Engineer: The target is a DUF2442 domain-containing protein from Alphaproteobacteria, possibly just one domain of it. What is the site like?

Analyst: It spans strands, loops and some helical positions, mixing acidic side chains with a few arginines and hydrophobic residues. Every structure and binding change here is a model's prediction, not an observation.

Engineer: The target sequence is: MSISAESVRFDQDQMWVSLSDGRVLGVPLAWFPRLMGASQAEREAVEISAFGLHWEGLDEDVSVAGLLSGRGDAGGIGGEAA

The starting antibody Fv is: VH: EVQLVESGGGLVQPGGSLRLSCAASEFAFSIRKMSWVRQAPGKGLEWVSVISRDGRINYADSVKGRFTISRDNSKNTLYLQMNSLRAEDTGVYYCARVKRFRLLYWGQGTLVTVSS VL: DIQMTQSPSSLSASVGDRVTITCQASQDLGEPYNWYQQKPGKAPKLLIFDTTSLQTGVPSRFSASGSGTDFTFTISSLQPEDIATYYCHQDYGGKMTFGQGTRLEIK

A model of the two together, with the target as the first chain:
Amino acid sequence: MSISAESVRFDQDQMWVSLSDGRVLGVPLAWFPRLMGASQAEREAVEISAFGLHWEGLDEDVSVAGLLSGRGDAGGIGGEAA
Amino acid sequence: EVQLVESGGGLVQPGGSLRLSCAASEFAFSIRKMSWVRQAPGKGLEWVSVISRDGRINYADSVKGRFTISRDNSKNTLYLQMNSLRAEDTGVYYCARVKRFRLLYWGQGTLVTVSS
Amino acid sequence: DIQMTQSPSSLSASVGDRVTITCQASQDLGEPYNWYQQKPGKAPKLLIFDTTSLQTGVPSRFSASGSGTDFTFTISSLQPEDIATYYCHQDYGGKMTFGQGTRLEIK
């Protein structure tokens, strides 16, 4: 069974990802500095694909499978700091 | 429309150093995720390194500690500093733009030959 | 890390043939697969992304499918211009891996 995102909501310091299996995943915006520093309108301009969340204007792509397994692009989960 | 042009390849002895450049003409480079991918002669593609939009970096284990990916925003240019070069580092080095988990645009490649 | 194994390593087929290439990952990370075409002396070109989606401008004779660790790439009717090496690829949390490639030749 493939789990995908259906919708995303934002509060002051988190994004809330509704998943296809009925769960809601809370993700700190601080994991994604460009998203943390973005306006509400920029955050809301998200495109949802079968595998991720995409912000063309911010050049940000977040894998749903990565978030679920802790492999996302947040704080070194998806890469090493320079 | 999108142009990525690598340069800086050449012949170098083992243990030597070389710096590759990749010029991008159409992007706000400081906010774009970019990658280096190499290909040894007659062999397959091997991912080398990636730098994300917020400056986060990852390397293939085979090059970690020897290669450094970086960018110069004033020149809209991606770099790969390669130190302690080995014969197995020989190959064509491509730069590519990463978008939505794939390598969307590729340069033409620059040849690096590590040989005594 | 993930290893991806393509089968076959090479094949030869006639114009009009249906060609199938498989790619198997060493573990299932739930991430999508991409497929690239590399013609001799050229840079790779993205054909398929998100496991099944055709990149803009790619002919409909190319398709792909799969799930878990087992993925396939198909050319429904081989054309002379399809002579190339084909690679599967996965981006998994900021690291990437490619299959070893499948060299396709025309008989």

Numbering is sequential along each chain. H: and L: mark the heavy and light chains, and target residues have no prefix. The best design so far is the template for each round. What comes of H:S52D, H:R100F and L:E31M?

Analyst: H:S52 has no stable contact. H:R100 pairs with E47 and touches H54 and D61, while L:E31 bonds to S63, G66 and R71. Predicted binding is greatly reduced. The pose shifts, with H:F100 against E47 and H54, L:M31 against S63, and H:D52 grazing G76 and I77. Losing two salt bridges together may be too costly in this setting.

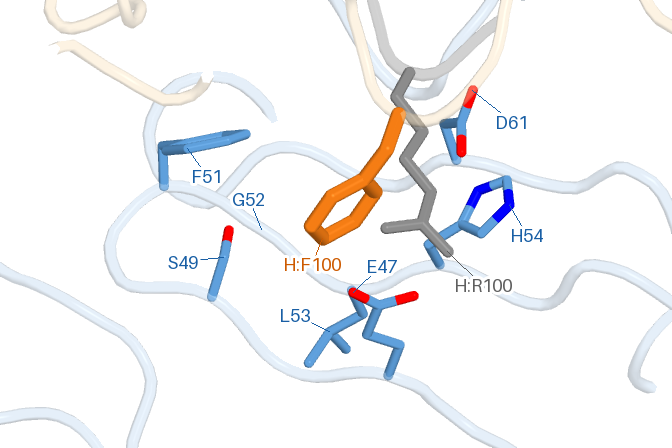
H:R100F near E47, H54 and D61, with the old side chain gray, the new one orange and target residues blue. The close-ups each come from a single predicted structure, whose polar contacts are dashed; the text goes by what most predictions agree on, which may be fewer bonds.

Engineer: How about H:R56N with L:L29G?

Analyst: H:R56 only brushes D73 and the target's tail, and L:L29 brushes A65 and R71. Predicted binding is essentially unchanged, so the template stays. H:N56 makes no lasting contact and L:G29 still grazes A65. Neither original seems to contribute much here.

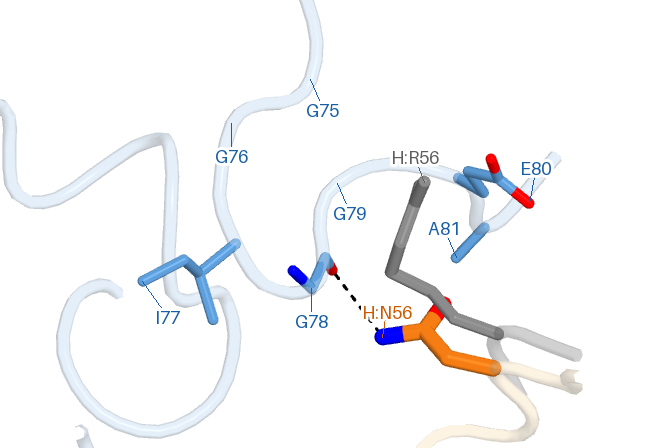
H:R56N beside target residues G75 through A81.

Engineer: And H:F101I with L:L29Q?

Analyst: H:F101, in CDR-H3, rests against H54, D61, V62 and S63, whereas L:L29 is peripheral. This is a much poorer predicted binder, with no reliable placement. Since H:L29's light-chain counterpart, L:L29, can shrink to glycine at little apparent cost, the missing ring is the likelier cause.

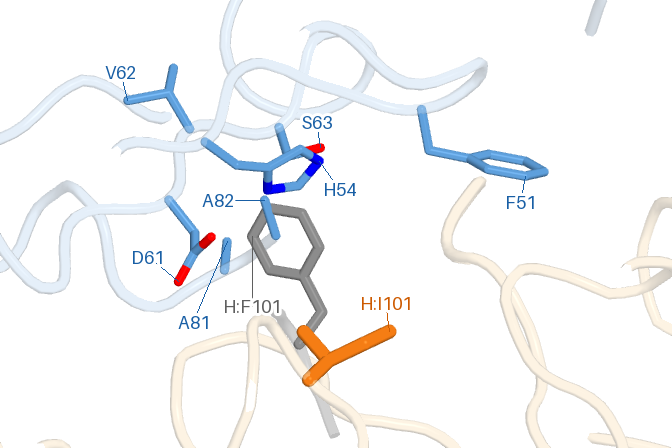
H:F101I with F51, H54, D61, V62 and S63.

Engineer: What about H:R53H, H:Y59F and H:F101Y?

Analyst: H:R53 lies against R34 and D59, H:Y59 has no stable contact, and H:F101 fills its patch around D61. The set is computed to be strongly unfavorable. The binder moves, none of the new residues holds a contact, and H:R97 loses its salt bridge to D59. The patch may lack room for a hydroxyl, though H:R53H could also be responsible.

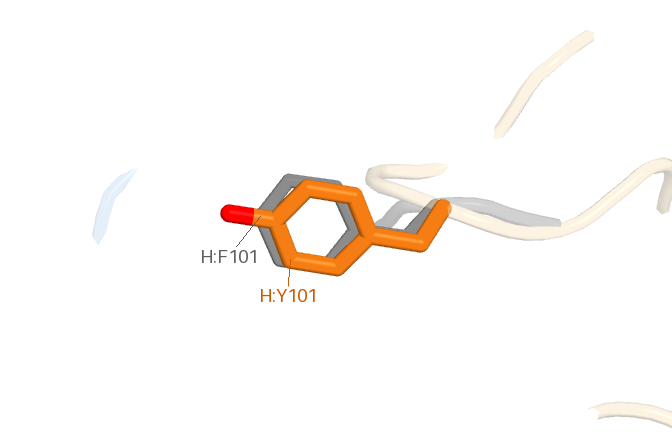
H:F101Y, with the old binder overlaid on the new pose and no target residue near enough to draw.

Engineer: Suppose we take H:I31D, H:R32N, H:G55L and L:Y92H.

Analyst: H:R32 leans on D59, H:G55 grazes A82, L:Y92 grazes R71, and H:I31 holds nothing. By the model, the result is less likely to bind. H:L55 gains a backbone bond to A82 and L:H92 loses R71, while H:D31 and H:N32 just reach D59. Making CDR-H1 more negative beside that aspartate probably hurts.

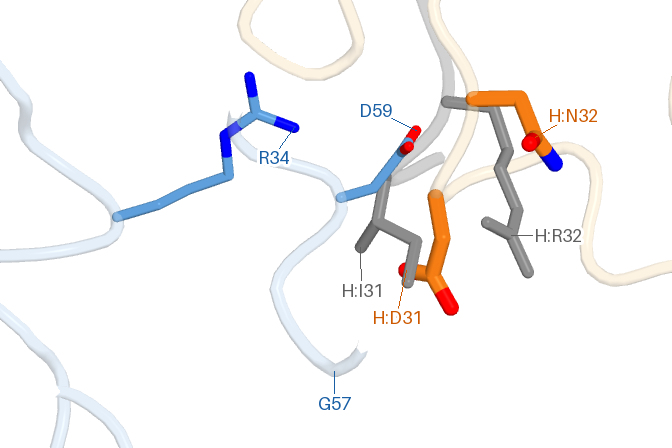
H:R32N and H:I31D near R34, G57 and D59.

Engineer: What do H:N58P, H:F101Y and L:E31P do?

Analyst: H:N58 skims G78 and G79, H:F101 covers its usual patch, and L:E31 bonds to S63, G66 and R71. Predicted binding is sharply reduced, and no dependable pose emerges. The prolines may distort their loops, and the tyrosine is again suspect.

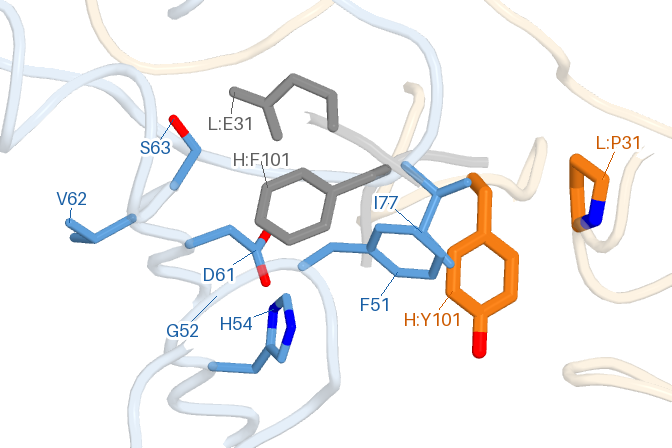
H:F101Y and L:E31P with F51, H54, D61 and S63.

Engineer: And H:R32Y with H:R100F?

Analyst: H:R32 touches D59, and H:R100 engages E47, H54 and D61. The pair is computed to be very unfavorable, with no trustworthy pose. Removing two positive charges that face an acidic surface is a plausible cause.

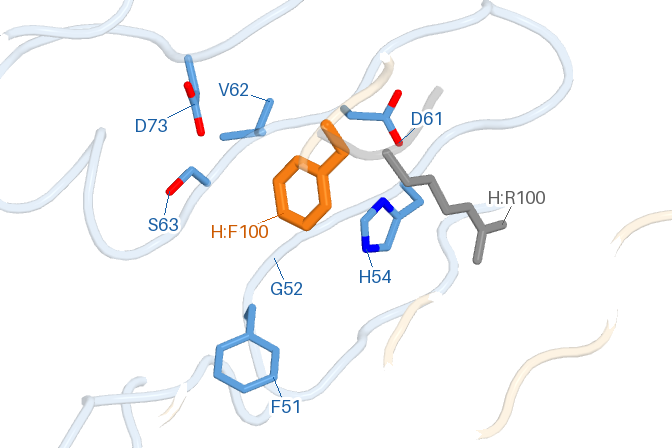
H:R100F with F51, G52, H54 and D61.

Engineer: How do H:R53Q, H:N58Y and H:K99R fare?

Analyst: H:R53 touches R34 and D59, H:N58 skims G78 and G79, and H:K99 pairs with E56. Predicted binding is about the same, so none is kept. H:Q53 hydrogen-bonds to R34, L58, D59 and E60, H:Y58 meets G79, and H:R99 keeps the E56 bridge. The contacts don't explain why the extra bonds bring no gain.

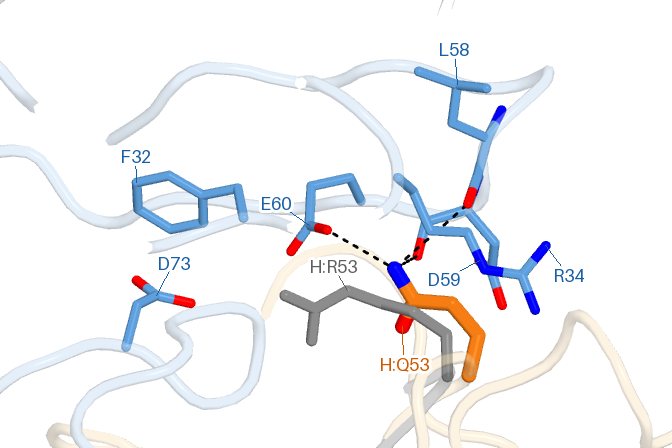
H:R53Q among R34, L58, D59 and E60.

Engineer: What of H:R53L, H:R97Y, H:F101K and L:L29D?

Analyst: H:R53 and H:R97 both engage D59, the latter through a salt bridge. H:F101 sits on its patch and L:L29 at the rim. This design is far less likely to bind, by the model, which cannot place it with confidence. Losing two partners of D59 along with the ring probably removes too much support.

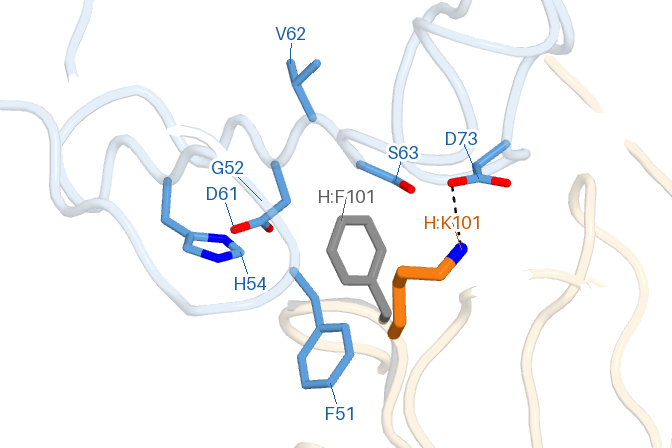
H:F101K with F51, H54, D61, V62 and S63.

Engineer: Then H:S52D, H:N58L and H:K99R?

Analyst: H:S52 has no stable partner, H:N58 skims the tail glycines, and H:K99 pairs with E56. Predicted binding is improved, and this becomes the template. H:L58 settles against I77 and G78, H:D52 approaches R34, and H:R99 retains E56. H:D54 also pairs with R34, and L:Y92 meets R71. Hydrophobic contact with I77 and negative charge near R34 may both help, but no replacement is isolated.

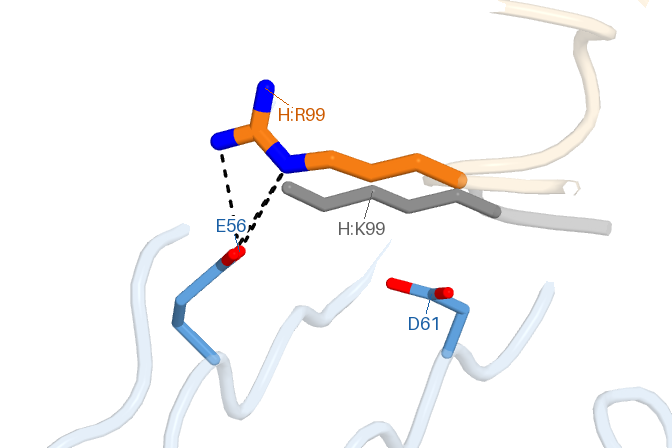
H:K99R with E56 and D61.

Engineer: On that template, what about H:A28T, H:R100F, L:T51N and L:G93N?

Analyst: H:R100 now bridges E47 and E56 and touches H54 and D61. L:T51 grazes F51, L:G93 grazes R71, and H:A28 has no contact. The result is a better predicted binder, and all four carry forward. H:F100 spreads across E47, S49, G52, L53 and H54. L:N51 meets F51, L:N93 touches R71 and bonds to the G78 backbone, and H:T28 stays free. H:R99 picks up E47, and H:R32 bridges E56 and D59. That cover for the lost charge may explain why phenylalanine fits here, unlike in earlier rounds.

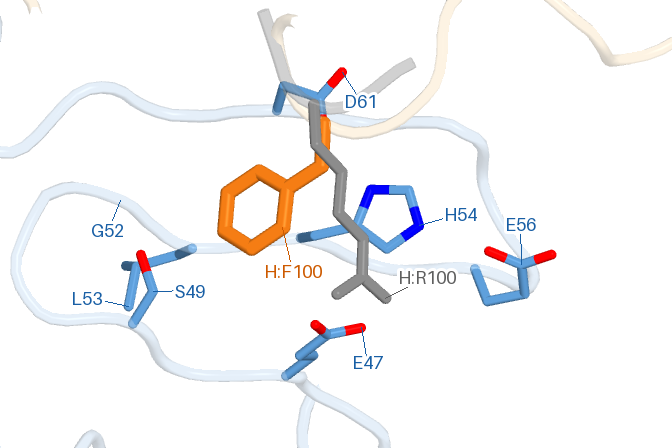
H:R100F with E47, S49, G52, L53 and H54.

Engineer: And L:D50K, L:N51K, L:Y92F and L:N93L?

Analyst: L:D50 bonds to S49 and, like L:N51, touches F51. L:Y92 and L:N93 lie against R71, and L:N93 also holds G78. Predicted binding is heavily reduced, with no credible pose. Two lysines may suit the F51 surface poorly, and polar groups near R71 vanish too, so the cause is uncertain.

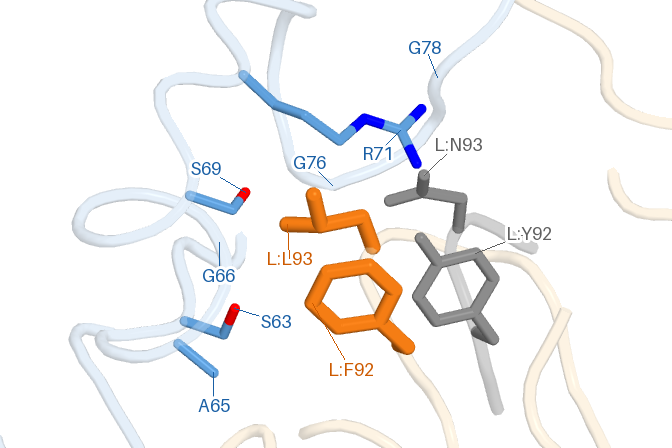
L:N93L and L:Y92F near R71, G76 and G78.

Engineer: What happens with L:E31M and L:D91Y?

Analyst: L:E31 bonds to S63 and pairs with R71, while L:D91 has no stable contact. The pair is computed to be favorable and joins the template. L:M31 rests on S63, L:Y91 brushes G75 and I77, and H:R56 gains I77, although H:D52 loses a bridge to R34. Better enclosure of I77 may outweigh the lost charge pairs. L:E31M also appears in the opening round's poorer design, so its value may depend on context.

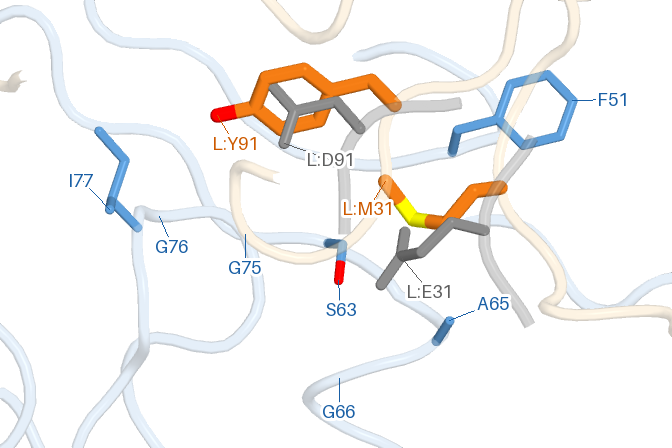
L:E31M and L:D91Y with S63, G75 and I77.

Engineer: How about H:I31V with H:F100H?

Analyst: H:I31 lightly touches E56, G57 and D59, and H:F100 covers the strand surface from E47 to H54. This is a far poorer predicted binder. H:V31 stays marginal. H:H100 bonds to E56 and D61 but retains only H54 of the former surface, suggesting that polar bonds don't make up for broad packing here.

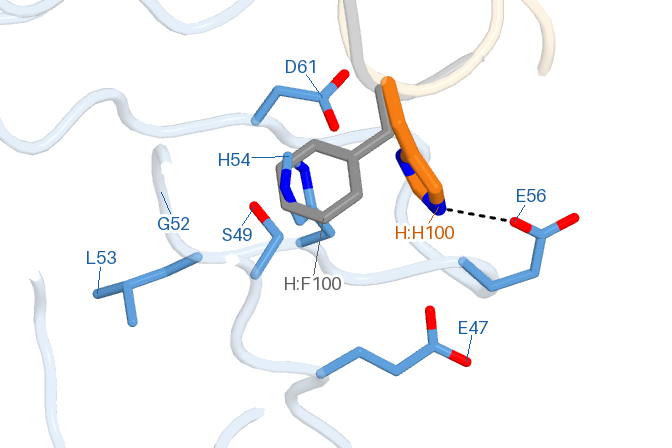
H:F100H with E47, S49, H54, E56 and D61.

Engineer: And H:I31L, H:L58N, H:F100R and L:Y91E?

Analyst: H:I31 is marginal, H:L58 presses on I77, L:Y91 brushes G75 and I77, and H:F100 covers the strands. By the model, binding becomes much less likely. The pose shifts and H:R100 regains E47 and E56, but H:N58, L:E91, H:K33 and H:V50 are all off I77, while H:L31 just grazes D59. The restored salt bridges apparently cannot offset the lost packing.

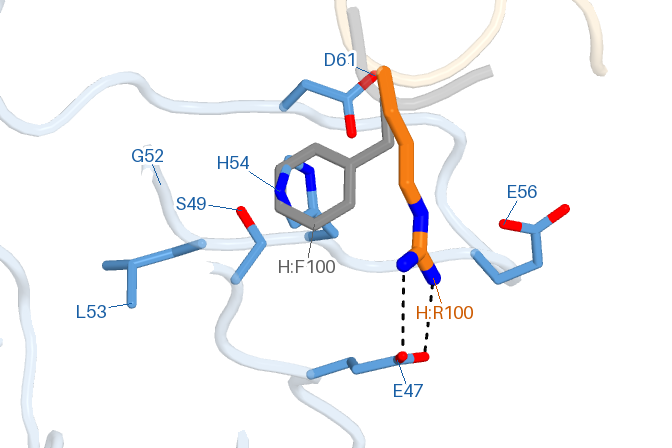
H:F100R with E47, H54, E56 and D61.

Engineer: What about H:I31M, H:D52E and H:F101N?

Analyst: H:I31 skims the loop around G57, H:D52 touches I77, and H:F101 now lies against F51, D61 and S63. The combination is computed to be highly unfavorable, and its placement is unreliable. A small amide probably cannot fill the ring's space, though the longer H:E52 might also crowd I77.

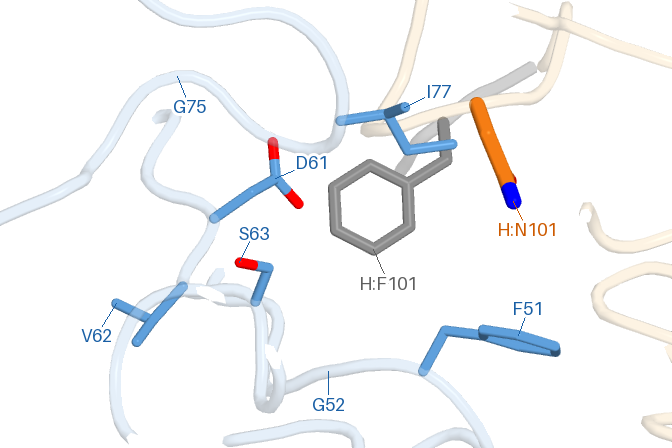
H:F101N with F51, D61, V62 and S63.

Engineer: And H:L58F with L:Y92R?

Analyst: H:L58 contacts I77, and L:Y92 hydrogen-bonds to R71. Predicted binding is reduced by a wide margin. H:F58 meets A81 instead, H:R56 also leaves I77, and L:R92 finds no partner. The ring may fit poorly beside I77, and R71 may repel the arginine.

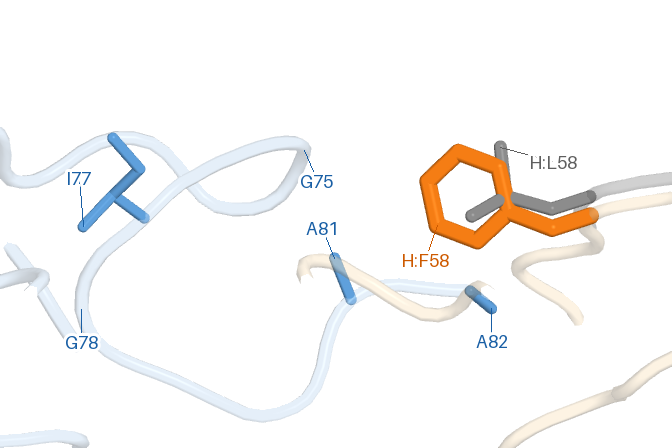
H:L58F with I77, G78 and A81.

Engineer: Which design comes out best overall?

Analyst: The template formed in round thirteen is a far better predicted binder than the start, with a confidently modelled interface. It carries H:A28T, H:S52D, H:N58L, H:K99R, H:R100F, L:E31M, L:T51N, L:D91Y and L:G93N.

Its sequence is: VH: EVQLVESGGGLVQPGGSLRLSCAASEFTFSIRKMSWVRQAPGKGLEWVSVIDRDGRILYADSVKGRFTISRDNSKNTLYLQMNSLRAEDTGVYYCARVRFFRLLYWGQGTLVTVSS VL: DIQMTQSPSSLSASVGDRVTITCQASQDLGMPYNWYQQKPGKAPKLLIFDNTSLQTGVPSRFSASGSGTDFTFTISSLQPEDIATYYCHQYYNGKMTFGQGTRLEIK

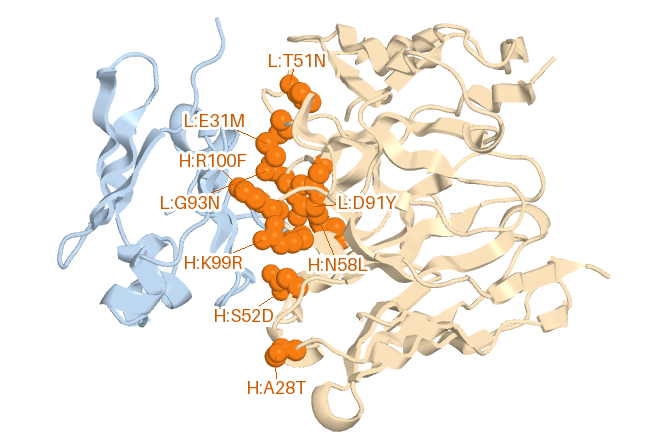
The whole final complex, with the target pale blue, the binder pale orange and side chains that differ from the start as orange spheres.

Engineer: So what does this target want from a binder?

Analyst: The predictions favor positive side chains at H:R32, H:K33, H:R97 and H:R99, facing E47, E56, D59 and D61, with acidic H:D54 opposite R34. They favor two phenylalanines in CDR-H3. H:F101 sits against F51, D61 and S63, and every design replacing it fares much worse. H:F100 covers the strands around G52, apparently provided that neighboring arginines serve the acids.

They also favor nonpolar contact with I77 from H:L58 and H:V50, with L:Y91 nearby. On the light chain, L:P32, L:D50 and L:N51 surround F51, L:M31 meets S63, and L:Y92 bonds to R71.

The predictions argue against stripping positive charge from the acidic face without cover, uncovering I77, placing lysines by F51 or arginine by R71, and trading broad packing for extra polar bonds. Since replacements always come in groups, these preferences remain inferences about how the residues work together.